Interviewer: The starting design is a nanobody against FliS, a flagellar secretion chaperone from Bacillota.

Target sequence: MNAFTTADVYKNQQVLTAPPEQLTLMLYNGAIRFINECIHAINEGKVEKAHNANIRTQQIISELMTTLDMQYDISKNLMALYDYIQYRLQMGNVKKDVAQMEEAKGLVTELRDTWLQAMKLARKERGADASDQAYARQRHG

Starting nanobody: QLQLVESGGGLVQAGGSMRLSCAASRNIDNLVMGWHRQAPGKQRELVAKIVPDILTYADSVKGRFTISRDNTKNTVYLQMNSLKVEDTAVYYCAAYDFEERQEYWGQGTQVTVSS

Here is the predicted structure of the unmutated complex.
């Protein structure tokens, strides 16, 4: 076991204690970062670096796919979209094709932004419920 | 086998609107449907994707374009509003069958936005 820096310890604690919704957000952000690394490497002609970044991205998409509960219809639709993203990443890696990498990045970015909006709405709904309880207590007295 | 036929393209003035249609030869309920476009001298780019309950858009068209589907007609639409000269391109309908990992493309329809 290697010694950890303060940053490494913080990251490990954050991952282990993050709520499920925060973990999904971290995976989306990680995928975007590795896609950007892949695109930069392709543009610089660094084929091995591009390949490695692409593989890291595919691993993140696979993790997102494994977190889906397939009992729900929305999960089937997310699975189909994740599989499409995976397909674009695989074809983009074979051809070192920036356009396919940009398409994959755009889709992941939109999914992340939608997830962020959903998280904000869920927090607002929980806050509104608490306000309703506070209001009821004041009326009683 | 899946055939996709686009329609609705043509010439439009900047600021105008246009609706593209993509008719599929079979049921599209479980397909990832979408629109791509290719301007002269440019690479093909994603415009919008739709699977039931999930819609995505390119940043350049957000708020101006809307993708939708009518599963009873096996048809996907792209409503394009506030059109710009930069939207001039050949627009392609695309479908991805997740179960077969198979991609299908239409032949494209030209959209020309004049200033």
């Amino acid at each position: 076991m290697n010694a950890f820096t303060t940053a490494d310890v913080y990251k490990n604690q954050q991952v282990l204690t993050a709520p499920p919704e925060q973990l999904t957000l971290m995976l989306y952000n990680g995928a975007i970062r590795f896609i950007n690394e892949c695109i930069h490497a392709i543009n610089e002609g660094k084929v091995e670096k591009a390949h490695n970044a692409n593989i890291r991205t595919q691993q993140i998409i696979s993790e997102l796919m494994t977190t889906l509960d397939m009992q729900y219809d929305i999960s089937k639709n997310l699975m189909a979209l994740y599989d499409y993203i995976q397909y674009r990443l695989q074809m983009g890696n074979v051809k070192k094709d920036v356009a396919q990498m940009e398409e994959a990045k755009g889709l992941v970015t939109e999914l992340r932004d939608t997830w962020l909006q959903a998280m904000k709405l869920a927090r607002k709904e929980r806050g509104a419920d608490a306000s309703d309880q506070a209001y009821a207590r004041q009326r009683h007295g | 086998q899946l055939q996709l036929v686009e329609s609705g393209g043509g010439l439009v003035q900047a600021g105008g609107s246009m609706r593209l249609s993509c008719a599929a030869s079979r049921n599209i309920d479980n397909l990832v449907m979408g629109w791509h476009r290719q301007a002269p001298g440019k690479q093909r780019e994603l415009v919008a994707k739709i699977v039931p309950d999930i819609l995505t858009y390119a940043d350049s068209v957000k708020g101006r374009f809307t993708i939708s589907r009518d599963n009873t007609k096996n048809t996907v639409y792209l409503q394009m509003n506030s059109l710009k000269v930069e939207d001039t391109a050949v627009y392609y309908c695309a479908a991805y069958d997740f179960e077969e990992r198979q991609e299908y493309w239409g032949q494209g329809t030209q959209v020309t936005v004049s200033s």

How does it sit?

Designer: It lies against the target's helices. Structures and binding changes here are a computer model's predictions, not measurements. Numbering is sequential along each chain, and both have an E103.

In the binder's CDR2 loop, V51, P52 and I54 gather around target N77. In CDR3, Y96 meets target D83, Y84 and Y87, while binder R101 and E103 form salt bridges with target D83 and R88, respectively.

Interviewer: What happens with the binder swaps P52->V and T56->I?

Designer: P52 touches target N77 and makes a backbone hydrogen bond to it, while T56 rests on target L107 and E110. The mutant scores above the start and becomes the working design. The pose shifts: V52 meets target N77, A80 and L81, and I56 meets target E103 and L107. Binder K49 gains a salt bridge to target E103 but nears the like-charged target R88, and binder L46 loses its contacts. Better hydrophobic coverage may explain the gain, though neither swap can be credited alone.

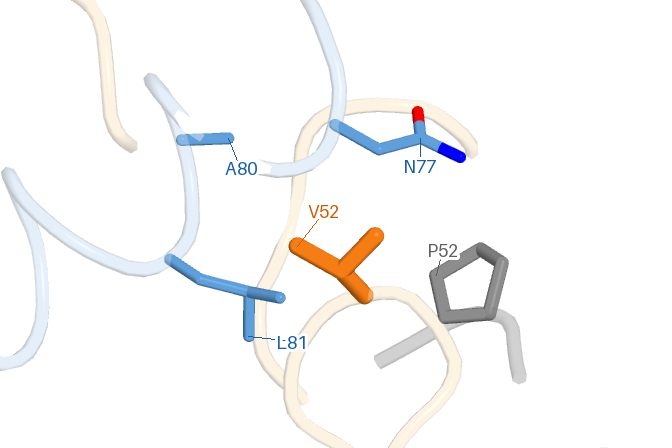
P52->V beside target N77, A80 and L81, with the old side chain gray, the new one orange and target residues blue. Dashes in these pictures mark polar contacts in a single prediction; the discussion ignores those that don't recur across predictions.

Interviewer: How about V51->L with E103->F?

Designer: V51 now nestles against target L81, Y84 and L107, and binder E103 touches target Y87 while pairing with R88. This mutant comes out far behind in the prediction, with no reliable placement. Crowding, the lost charge or both could be responsible.

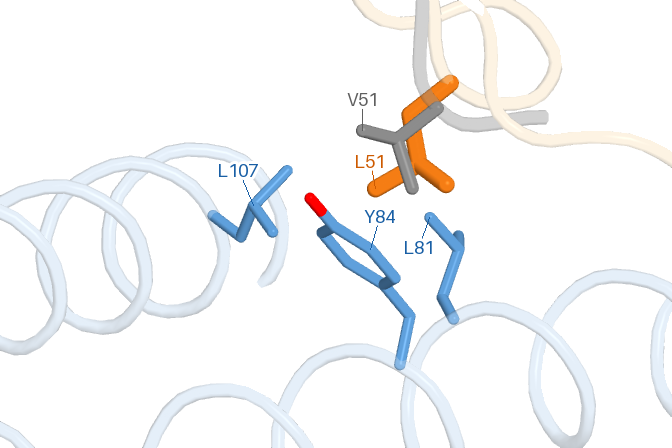
V51->L with target L81, Y84 and L107.

Interviewer: And I56->F?

Designer: I56 lies against target E103 and L107. Phenylalanine scores far below it, and the model cannot settle on a pose. A rigid ring is probably too bulky here.

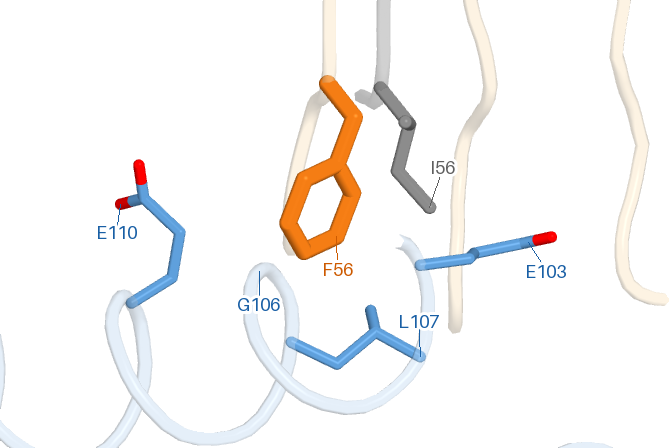
I56->F near target E103, G106, L107 and E110.

Interviewer: What does F98->Y do?

Designer: F98 touches target A80. The prediction puts the mutant far behind, with its docking uncertain. Tyrosine adds only a hydroxyl, which may lack room or a hydrogen-bond partner.

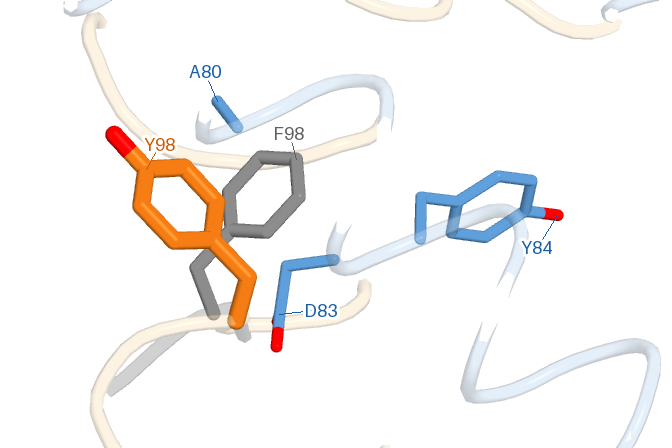
F98->Y beside target A80, D83 and Y84.

Interviewer: Suppose V32->P comes with Y96->R?

Designer: V32, in CDR1, contacts target Y84, and Y96 lies against target Y84 and Y87. Together the swaps score far below the working design, and no dependable pose emerges. Arginine may give up ring-to-ring packing and proline may distort its loop, but their effects aren't separated.

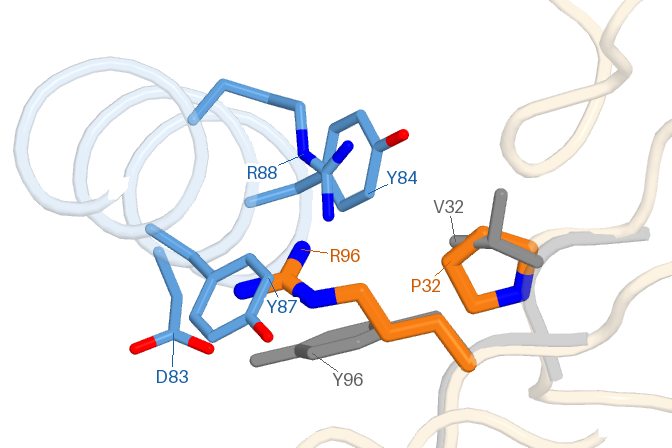
Y96->R and V32->P with target D83, Y84, Y87 and R88.

Interviewer: What about I56->Y plus F98->Y?

Designer: I56 meets target E103 and L107, and F98 meets target A80. The pair comes out far behind in the prediction, without a clear binding position. F98->Y does that alone, so this says little about tyrosine at 56.

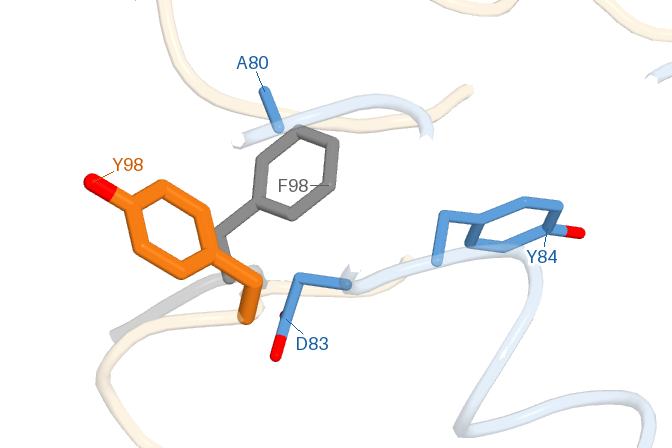
F98->Y, one swap of the pair, near target A80, D83 and Y84.

Interviewer: And E103->W on the binder?

Designer: The glutamate leans on target Y87 and bridges to target R88. Tryptophan scores far below it and leaves the pose unresolved. A large neutral ring presumably cannot replace the charge pairing.

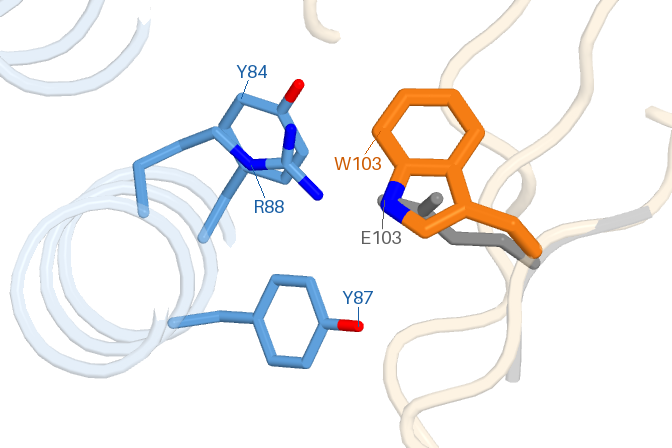
Binder E103->W beside target Y84, Y87 and R88.

Interviewer: How does F98->Y fare alongside R101->P?

Designer: F98 sits on target A80, while R101 pairs with target D83 and hydrogen-bonds to target Q90. The mutant scores below the working design and has no trustworthy pose. Proline cannot make arginine's polar contacts, yet the drop is smaller than with F98->Y alone, which the contacts don't explain.

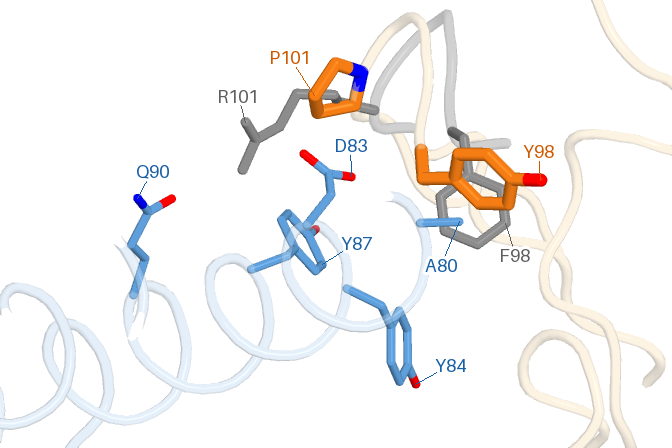
F98->Y and R101->P with target A80, D83, Y84, Y87 and Q90.

Interviewer: What of E99->S?

Designer: E99 is in CDR3 and has no lasting contact with the target. The mutant comes out ahead in the prediction, so S99 joins the working design. Serine has no steady contact either, but binder R101 now rests against target Y87. Removing a charge may let the loop settle differently, though that is only an inference.

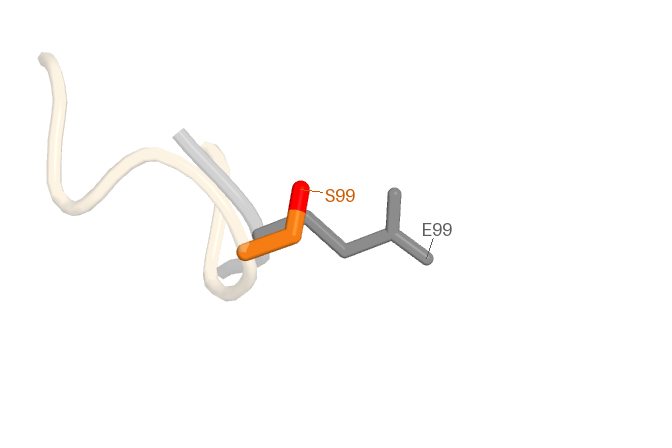
E99->S, with no target residue close enough to draw.

Interviewer: From there, what does R101->Q do?

Designer: R101 reaches target D83, Y87 and Q90. With glutamine, the design scores far lower and cannot be placed reliably. Glutamine can hydrogen-bond but is neutral, which suggests that the salt bridge to target D83 matters.

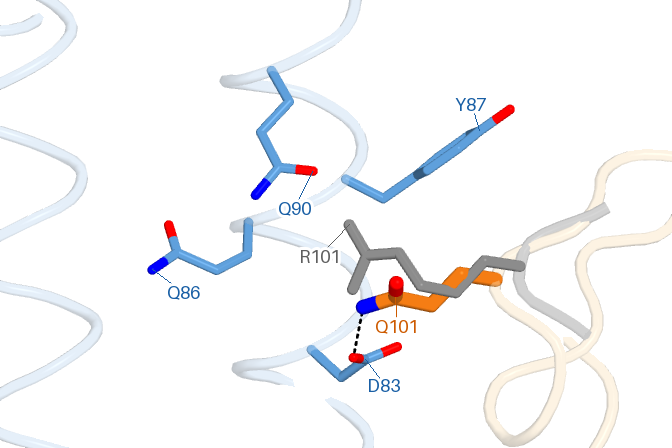
R101->Q near target D83, Q86, Y87 and Q90.

Interviewer: And binder E103->L?

Designer: That glutamate still engages target Y87 and R88. Leucine falls far behind in the prediction, its pose in doubt. Like phenylalanine and tryptophan, it offers hydrophobic surface without a negative charge, so the missing salt bridge is the likely common cause.

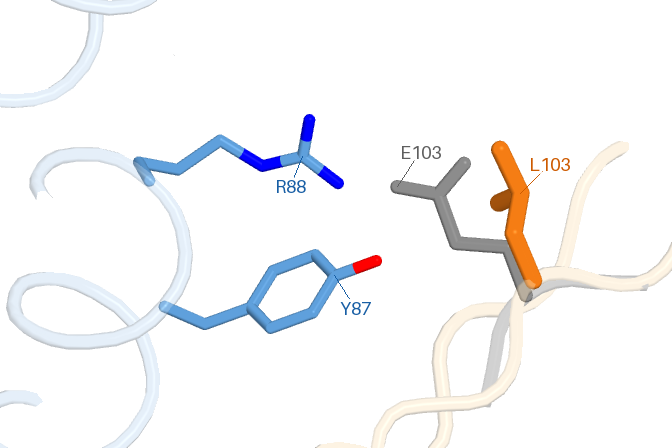
Binder E103->L beside target Y87 and R88.

Interviewer: What happens with F98->K?

Designer: F98 now touches target A80 and Y84. The mutant scores far below the working design, and no convincing arrangement appears. Taken with the tyrosine result, this suggests that the patch suits a wholly nonpolar side chain.

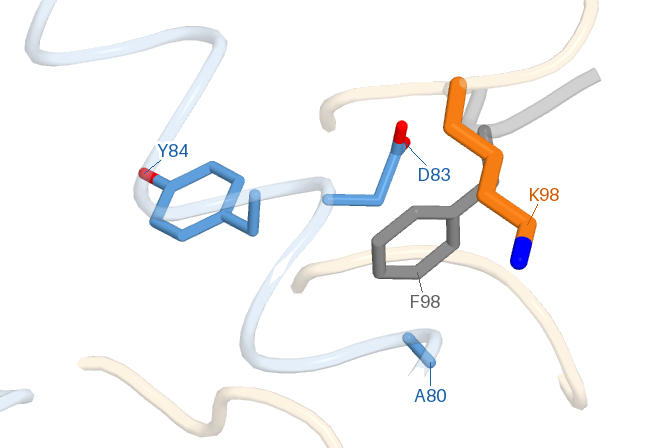
F98->K with target A80, D83 and Y84.

Interviewer: How about I56->L?

Designer: At this stage I56 touches only target L107. Leucine scores above it and is carried into the working design. L56 reaches target E103 as well as L107. Branching farther from the backbone may improve the fit without adding bulk.

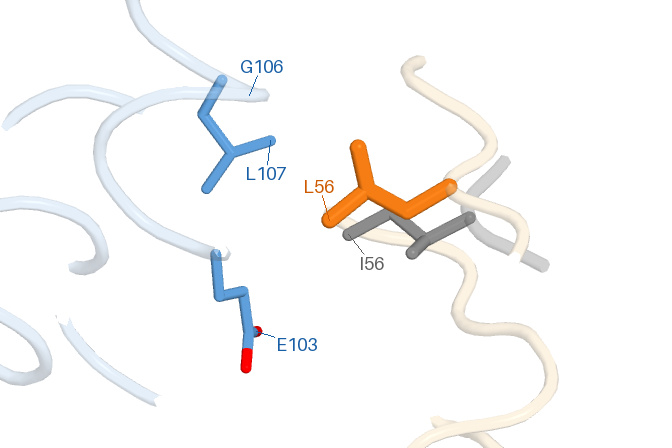
I56->L near target E103, G106 and L107.

Interviewer: And L56->F together with F98->Y?

Designer: L56 covers target E103 and L107, and F98 covers target A80 and Y84. In the prediction this mutant ends up far behind, with no settled pose. Each new residue was unfavorable alone earlier, so both probably contribute.

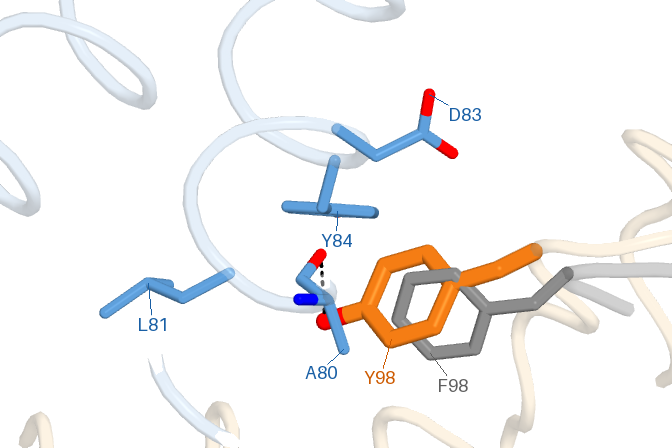
F98->Y beside target A80, L81, D83 and Y84.

Interviewer: What does V51->L do by itself?

Designer: V51 fits against target L81, Y84 and L107. The mutant scores far below the working design. The binder shifts, putting L51 against target N77, A80 and L81. Binder Y96 gains a hydrogen bond to target D83 and binder I54 reaches target T114, but binder V52 leaves target A80. The longer side chain seems not to fit valine's niche.

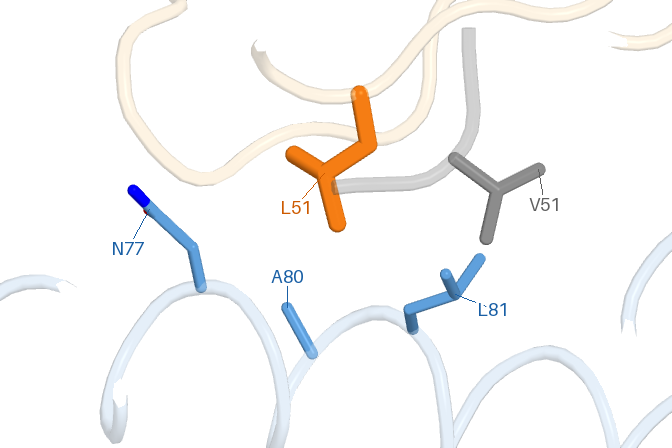
V51->L with target N77, A80 and L81.

Interviewer: And Y96->K?

Designer: Y96 lies against target Y84 and Y87. Lysine comes out far behind in the prediction, and its placement is uncertain. As with arginine, a flexible positive side chain probably replaces the ring poorly, especially near target R88.

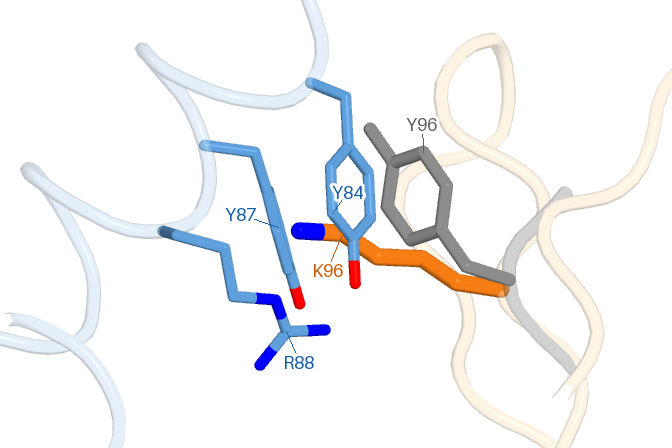
Y96->K near target Y84, Y87 and R88.

Interviewer: Which design ranks highest overall?

Designer: The one carrying P52->V, T56->L and E99->S. It scores far above the start, with a confidently predicted interface.

Its sequence: QLQLVESGGGLVQAGGSMRLSCAASRNIDNLVMGWHRQAPGKQRELVAKIVVDILLYADSVKGRFTISRDNTKNTVYLQMNSLKVEDTAVYYCAAYDFSERQEYWGQGTQVTVSS

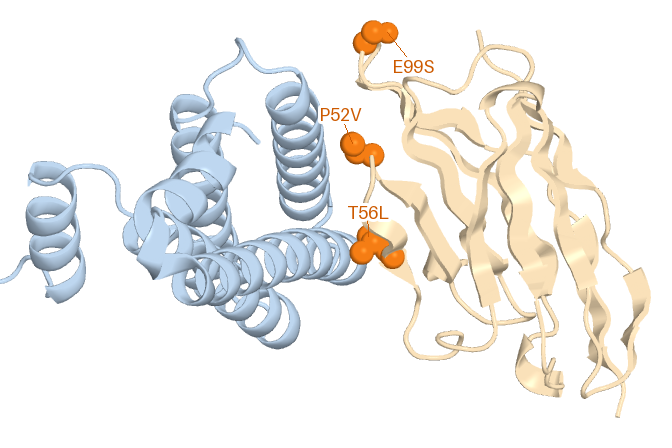
The whole final complex, with the target pale blue, the binder pale orange and side chains that differ from the start as orange spheres.

Interviewer: What does this target want from a binder?

Designer: The predictions favor closely fitted aliphatic side chains in CDR2, with V51, V52, I54 and L56 covering the surface around target L81 and L107. In CDR3 they favor the rings of Y96 and F98 over target A80, Y84 and Y87. Complementary charges flank those rings: binder R101 for target D83, and binder E103 for target R88. At binder position 99, just off the interface, serine is preferred to glutamate.

On the binder, the predictions argue against leucine at 51, an aromatic ring at 56, a positive charge at 96 or 98, a hydroxyl on the ring at 98, and neutral replacements at 101 or 103.